# Mutating a minibinder against cAMP-dependent protein kinase

The target is cAMP-dependent protein kinase.

Target sequence: MAATFVANHLLSTIDEEFQEPAPLLTKAVQSAPTAATAVESPAPPLLSTPAGAESTPVVSQPAIRAGNFTNGSIRGYSLQDFELLETLGTGTFGRVYLCRYVGSEQYYAMKVLKKAEVVRLKQVEHINSEKDILSQLNHPFIVNLFCTFQDEKCVYMLLEYVCGGELFSHLRRAGRFSNDMTKFYAAEIVSAIEFMHARNIIYRDLKPENLLLDSKGHVKIADFGFAKKVDDRTWTLCGTPEYLAPEIIQSKGHGKAVDWWALGILIYEMLAGYPPFYDENPFGIYEKILAGKIAFPSNFDVNAKDLIKRLLTADRTKRLGNLKGGAEDVKQHKWFKNVNWVALVHKQIRAPIIPTIRHPGDTSNFGRMRRCNIWRPGF

Starting binder: SRRLRRMAKREMKKYVRAMEKALEKKEKELGGGDKEKIEKVIEIYVQFFKIQKEFYRQILEANQ

Folding the sequences together gives this model.
């Protein structure tokens, strides 16, 4: 009875919310809602990789440097300084394009957010937080924000182009990663989490889709749409279902410990090829997370299994990474025993996958692999 | 965009029916005496519905 009552109510809200805006329609919708045209303006498939067929001279222009961020000082750039090229993906709160600094061979990622959509979706705080957080972060395994600018309709974030594509694509192609490959990526991510947590920043969306590989195969954490600076706890429900910590699901308020839980999910997915809490019914996923039973495939590395169990501890006061020692307790775990953490941070350890990059603007490592579920769109 | 809106509506309705089935199972498991527990489960499941609804809304907006 309660189930049917709740279901009928939610069904009615779907009918209301996804109803077409038919009334103006037969004339005005076809001509008037020009907000939809913003999709077309920045997204013509740009085909215009300028082939350089006219031997456009390679002009040595100064690279846009990290830290050219507008903190109220200088707005040095506008959309006219860049040629928008193909779409690299859809981020948490916007569409991301490959772009090129006009007259150069210097490529960037441009995140474009429509101001009307940001206000309508009540995402202004998240966009301001993403901008402010990324401007503070300088770490070898975190994507650089070079600058932001805006016009009447859009906000633009100029980001480092990380050409090796998503770790997700490499993982799905391989099926699963070896123990040593997983350890390499996990260690780079631990270093980045340590850096963010030292600054009271929680990431909240750690998953293979948000981890990009640079040209030498090192990790870059991207998409800070859910990242937040907090002193203690926050209550916003956000993240990806398979990666949600129990305290998020239970609305108990959450903090830094959620990133350590997500690391446990990530390590498991890299080693097994699938996440530890999976179900075709999405509510089955949440029930399994709350039950806390982890099934390990046979031949799973014993030290990795121990680490995963300590990270996937439902009581956040006992979760590895969230104890007195913080990230150091994770780094000291026996699974990481042979990691040289100083050499790692200086990128002195050879990556296990070197992406194929044919030219600076190559997008061939960006594909259409997505986490497939019956309740997710197949984009 | 009209095709995508219809797809989103269909998928969201499938999601609500999956939620209904899971809640019915939970009601049977908990019995009538655990009304407070079932209300807690309902709150959690409604939050998951809101997350999924927001995913489809963002997809529709990105493709207008």
């Amino acid at each position: 009875m309660a189930a049917t009552f709740v279901a009928n109510h939610l069904l009615s809200t779907i009918d209301e919310e996804f109803q077409e805006p038919a009334p103006l329609l037969t004339k005005a919708v076809q001509s008037a809602p020009t907000a939809a045209t913003a999709v077309e303006s920045p997204a013509p498939p740009l085909l215009s990789t300028p082939a350089g067929a006219e031997s456009t001279p390679v002009v040595s222009q100064p690279a846009i440097r990290a830290g050219n961020f507008t903190n109220g000082s200088i707005r040095g750039y506008s959309l006219q300084d860049f040629e928008l090229l193909e779409t690299l993906g859809t981020g948490t709160f916007g569409r991301v394009y490959l772009c090129r600094y006009v007259g150069s061979e210097q490529y960037y990622a441009m995140k474009v957010l429509k101001k009307a959509e940001v206000v309508r979706l009540k995402q202004v705080e998240h966009i301001n937080s993403e901008k402010d957080i990324l401007s503070q972060l300088n770490h070898p395994f975190i994507v650089n924000l070079f600058c932001t600018f805006q016009d009447e309709k859009c906000v633009y974030m100029l980001l480092e182009y990380v050409c090796g594509g998503e770790l997700f694509s490499h993982l799905r192609r391989a099926g699963r990663f070896s123990n040593d490959m997983t350890k390499f990526y996990a260690a780079e991510i631990v270093s980045a989490i340590e850096f963010m947590h030292a600054r009271n920043i929680i990431y909240r969306d750690l998953k293979p889709e948000n981890l990009l590989l640079d040209s030498k195969g090192h990790v870059k954490i991207a998409d800070f749409g859910f990242a937040k600076k907090v002193d203690d706890r926050t209550w916003t429900l956000c993240g990806t279902p398979e990666y949600l910590a129990p305290e998020i699901i239970q609305s108990k308020g959450h903090g830094k410990a959620v990133d350590w839980w997500a690391l446990g999910i990530l390590i498991y997915e890299m080693l097994a090829g699938y996440p530890p809490f999976y179900d075709e019914n999405p509510f089955g996923i949440y029930e399994k997370i709350l039950a806390g039973k982890i099934a390990f495939p046979s031949n799973f590395d014993v030290n990795a299994k121990d680490l995963i169990k300590r990270l996937l501890t439902a009581d956040r006061t006992k979760r590895l990474g969230n104890l007195k020692g913080g990230a150091e307790d994770v780094k000291q775990h026996k699974w990481f025993k042979n990691v040289n953490w100083v050499a790692l941070v200086h990128k002195q350890i050879r990556a296990p996958i070197i992406p194929t990059i044919r030219h600076p603007g190559d997008t061939s490592n960006f594909g259409r692999m997505r986490r497939c579920n019956i309740w997710r769109p197949g984009f | 965009s009209r095709r995508l809106r219809r797809m989103a509506k269909r998928e969201m309705k499938k999601y609500v029916r999956a939620m209904e089935k899971a809640l019915e199972k939970k009601e049977k498991e908990l019995g009538g005496g655990d009304k407070e527990k079932i209300e807690k489960v309902i709150e959690i499941y409604v939050q998951f519905f809101k997350i999924q609804k927001e995913f489809y809304r963002q997809i529709l907006e990105a493709n207008q």

All structures and changes in binding described here were predicted by computer, and none was checked experimentally.

## 1. Y15M

Y15, in the binder's first helix, packed against target P282, F283 and W375. With methionine there, the variant was expected to be a stronger binder and became the current lead. The pose shifted, and M15 retained only the W375 contact while binder K14 also reached that tryptophan. A flexible side chain may have let the helix settle more comfortably.

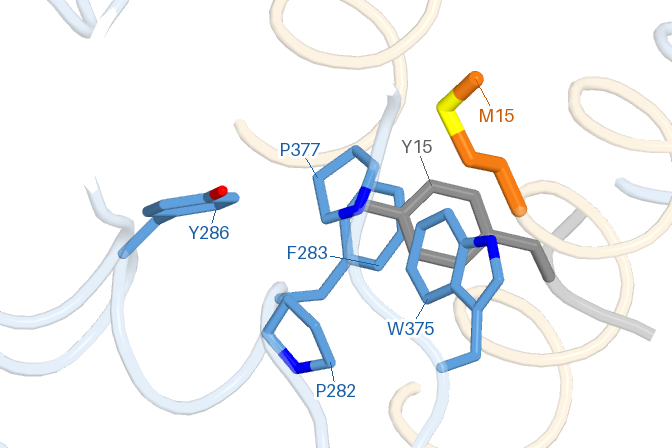
Y15M near target P282, F283 and W375, with the old side chain gray, the new one orange and target residues blue. These views use one predicted model apiece and draw its polar contacts as dashes; some don't hold up in repeat predictions, and the text doesn't count them.

## 2. K53L/N63H

In the second helix, K53 hydrogen-bonded to target T13, formed a salt bridge with E17 and touched F18, while N63 contacted target R120. The variant was expected to bind about as well as the current lead and was set aside. L53 packed on target E17 and F18, and H63 spread across V119 to K122, so broader contact at the helix end brought no net gain.

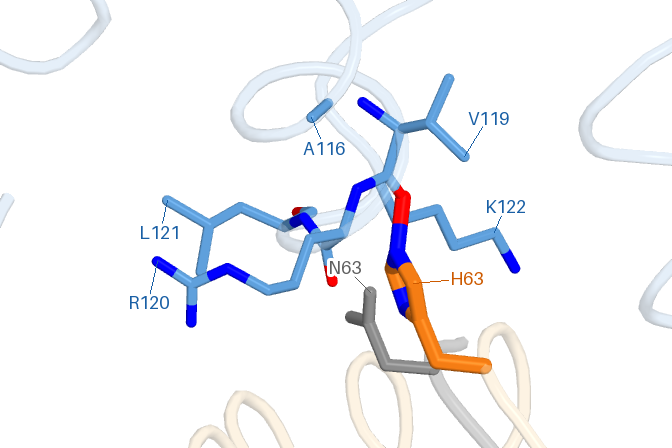
N63H beside target V119, R120, L121 and K122.

## 3. V46T

Binder V46 rested against target L10. Expected binding was essentially unchanged, and valine stayed. T46 only grazed target V6 and L10, suggesting that this contact contributed little.

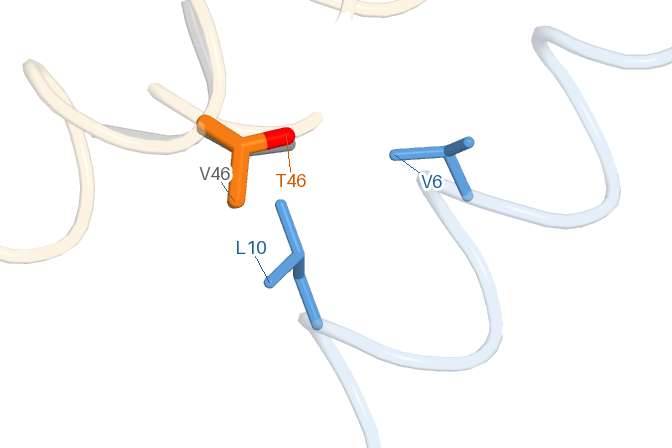
V46T with target V6 and L10.

## 4. K53L

This time K53, with its polar links to target T13 and E17, was mutated alone. The result was expected to be a stronger binder and took over as the current lead. L53 lay against target E17 and F18, and binder R5 and A8 also closed onto F18. Nonpolar packing around that ring apparently outweighed the salt bridge. By comparison, N63H seems to have cancelled this benefit in variant 2.

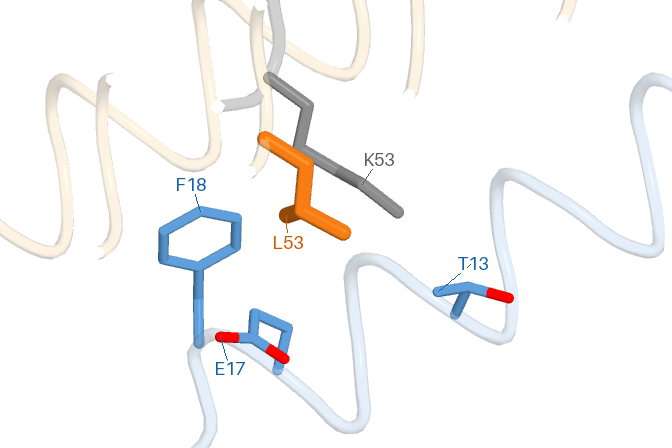
K53L with target T13, E17 and F18.

## 5. Q47H/F55Y

Binder Q47 merely brushed target I249, Q250 and S251, and F55 had no consistent partner. The pair was expected to make a stronger binder, and both were carried forward.

In a shifted pose, H47 packed on target L237 and I249 to S251 and hydrogen-bonded to the backbone of I248 and I249. Y55 met target T240 and P241. Elsewhere, binder M15 moved from target W375 to P282, and binder K14 gained a backbone hydrogen bond to target N281. Rings with polar groups plausibly suited this partly polar surface, though neither mutation was tested alone.

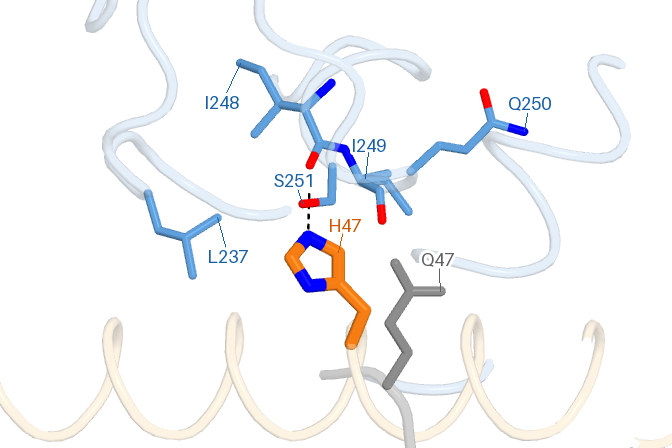
Q47H with target L237, I248, I249, Q250 and S251.

## 6. E39L

Binder E39 made no lasting contact with the target. Leucine here was expected to give a much weaker binder and was dropped. L39 found no partner either, yet the pose moved, separating binder K14 and M15 from target N281 and P282. Local contacts do not explain why.

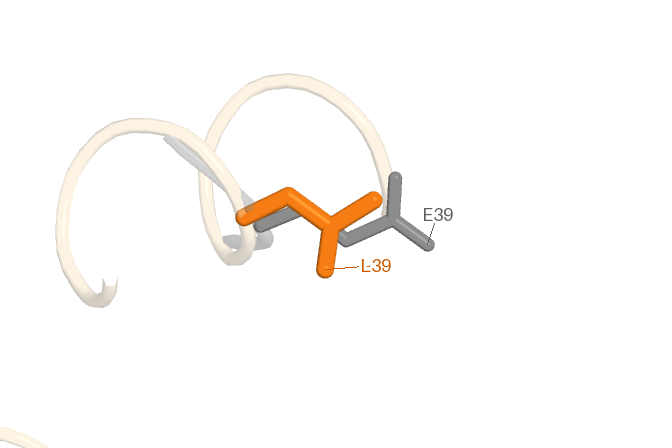
E39L, with the old binder overlaid on the new pose and no target residue near enough to draw.

## 7. M19I/I38Y/I44L

Binder M19 packed on target L10 and F283, I38 had no stable contact, and I44 skimmed target L290. Expected to be a stronger binder, this variant became the current lead. I19 kept F283 but lost L10, Y38 lightly touched target A2 and A3, and L44 packed on target Q250 and L290. Leucine's shape may have fitted that patch better, but the credit cannot be divided among the mutations.

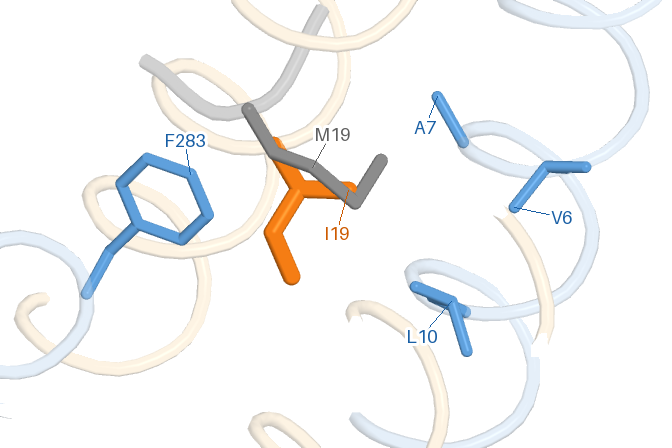
M19I with target V6, A7, L10 and F283.

## 8. R5M/L23M/E24R/L44I

Binder R5 touched target F18 and sat near the like-charged R120. L23 packed on target A3 and V6, E24 grazed A3, and L44 contacted Q250 and L290. A much weaker binder was expected from this combination, so it was discarded.

The methionines preserved the old packing partners and R24 hydrogen-bonded to target T4, but I44 lost Q250. The pose also shifted, pulling binder K14 and M15 off target N281, P282 and Y286. That rearrangement may have been the cost, though no single mutation can be blamed.

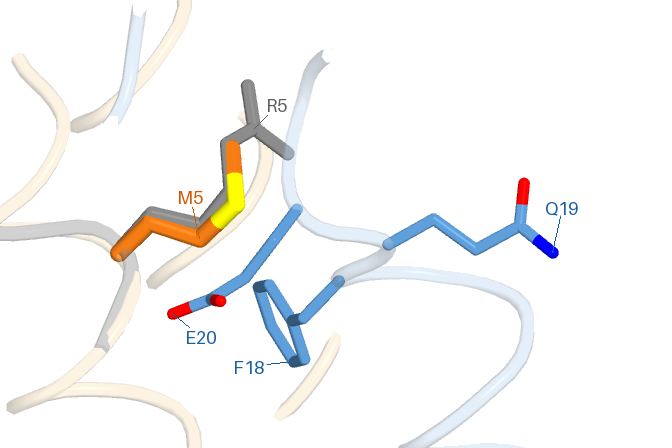
R5M near target F18, Q19 and E20, with the old binder overlaid on the new pose.

## 9. Q52H

Binder Q52 packed on target P282 and hydrogen-bonded to Y286. The histidine variant was expected to be a far weaker binder, leaving the current lead in place. H52 contacted target P377 and F379 instead, and binder K14 and M15 again slipped from the N281 region. Perhaps the rigid ring could not reach Y286 among these neighbors.

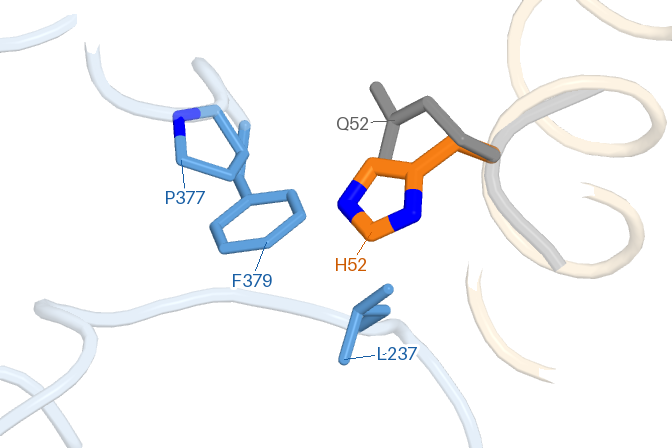
Q52H with target L237, P377 and F379, the old binder overlaid on the new pose.

## 10. I19K

Binder I19 leaned on target F283. Lysine was rejected, since it was expected to make a much weaker binder. K19 still touched F283 and added a salt bridge to target E287, but binder M15 lost F283 and Y286, and K14 lost its bond to N281. A charge probably disrupted this hydrophobic cluster more than the salt bridge could repay.

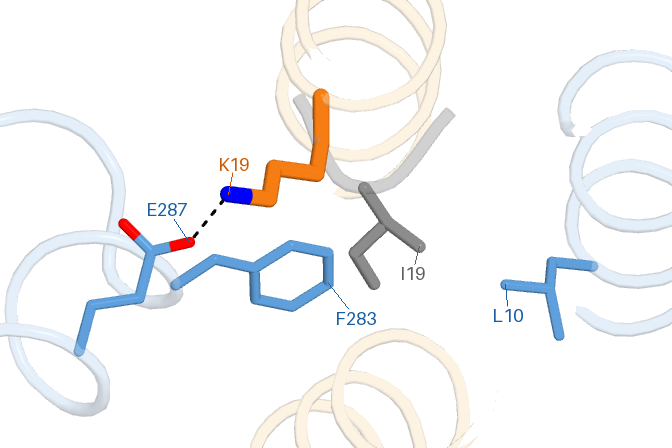
I19K with target L10, F283 and E287.

## 11. F48I

Binder F48 sat among target I249, F283, Y286 and L290. The variant was expected to be neither a stronger nor a weaker binder, and it was not kept. I48 held all of these except L290, suggesting that the site needed hydrophobic bulk but not necessarily a ring.

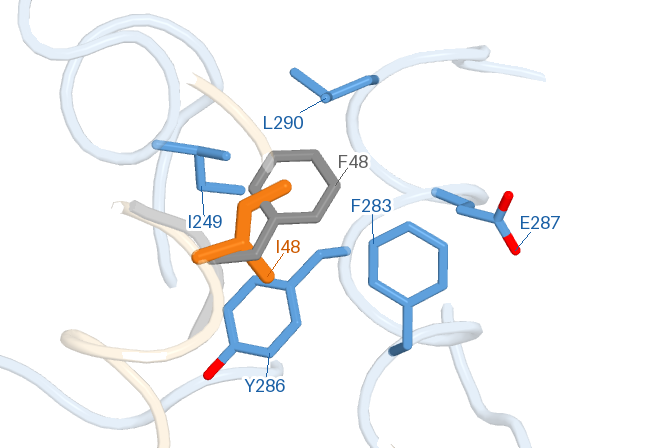
F48I among target I249, F283, Y286 and L290.

## 12. M12V/I51M/A62N

Binder M12 packed on target I14 and F18, I51 on L237, I249 and Y286, and A62 on T90. Together the mutations were expected to yield a much weaker binder, and none was retained. V12 kept its partners, M51 traded Y286 for S251, and N62 had no steady contact. The pose shifted away from the N281 and P282 contacts, possibly because core packing had changed.

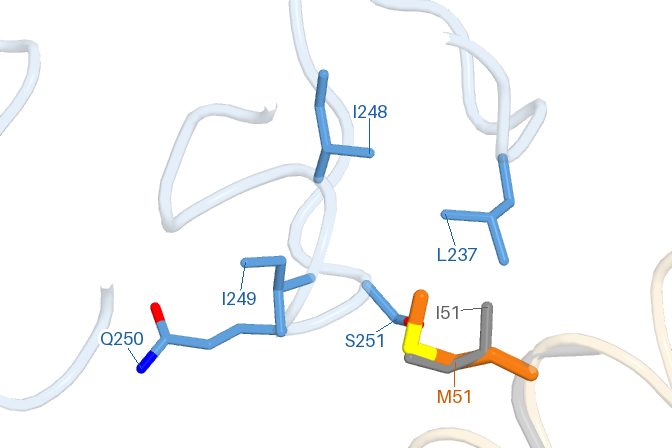
I51M with target L237, I249 and S251, the old binder overlaid on the new pose.

## 13. M7W/A18S/A62N

Binder M7 had no regular partner, A18 touched target F283, and A62 touched T90. Expected binding stayed about level, so the current lead stood. W7 reached target F379, S18 hydrogen-bonded to N281, and N62 bonded to the T90 to T92 stretch. These gains may have been offset by binder K14 losing its bond to N281. A62N was evidently tolerable in this company.

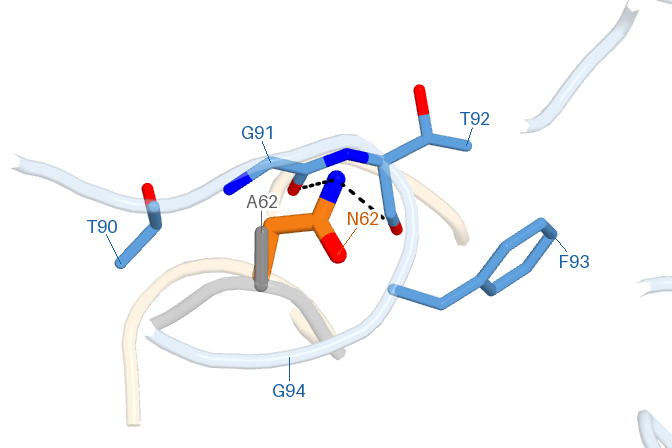
A62N beside target T90, G91 and T92.

## 14. E27A/K35A/F48M/Q52H

Binder E27 barely reached target M1, and K35 had no steady contact. F48 filled the target's I249/F283/Y286/L290 patch, while Q52 engaged P282 and Y286. This variant was expected to be a stronger binder and became the current lead.

Neither alanine held a contact, and M48 packed on target I249, F283 and Y286. Unlike in variant 9, H52 hydrogen-bonded to Y286 and packed against it, P241 and P282. Binder E61 also gained a salt bridge to target R120. Flexible M48 may have made room for histidine, although the alanines could have contributed too.

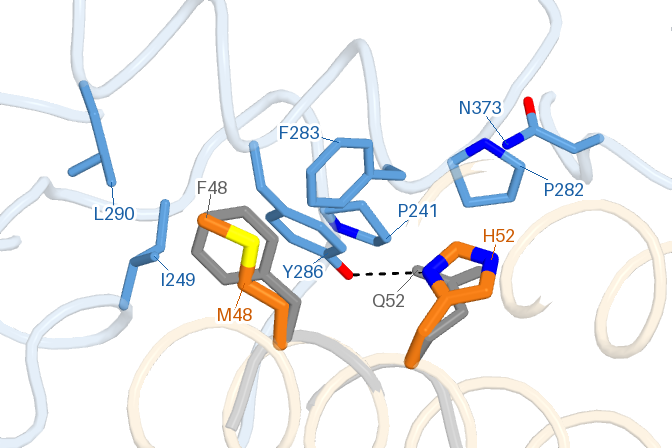
F48M/Q52H with target P241, I249, P282, F283 and Y286.

## What the target wants from a binder

Variant 14 was the best overall and was expected to be a much stronger binder than the start. It carried Y15M/M19I/E27A/K35A/I38Y/I44L/Q47H/F48M/Q52H/K53L/F55Y.

Final binder: SRRLRRMAKREMKKMVRAIEKALEKKAKELGGGDAEKYEKVIELYVHMFKIHLEYYRQILEANQ

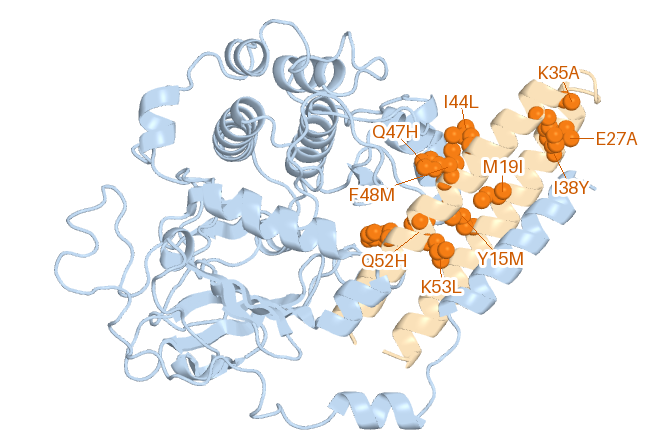
The final complex, with the target pale blue, the binder pale orange and mutated side chains as orange spheres.

The predictions favored nonpolar side chains on two target surfaces. Binder M12, V16, L23, F49, L53 and L60 covered the target's N-terminal helix from A3 to F18. Binder M15, I19, L44, M48 and I51 covered the patch around target I249, P282, F283, Y286 and L290. Alongside these, the favored designs had rings capable of hydrogen bonding at binder positions 47, 52 and 55, although histidine at 52 helped or was tolerated only with accompanying mutations.

The predictions disfavored lysine at binder position 19, leucine at 39 and Q52H alone. Every large predicted loss also broke the backbone bond from binder K14 to target N281 and some of binder M15's packing on target P282, F283 or Y286. Preserving that arrangement looked more valuable than adding salt bridges or peripheral contacts.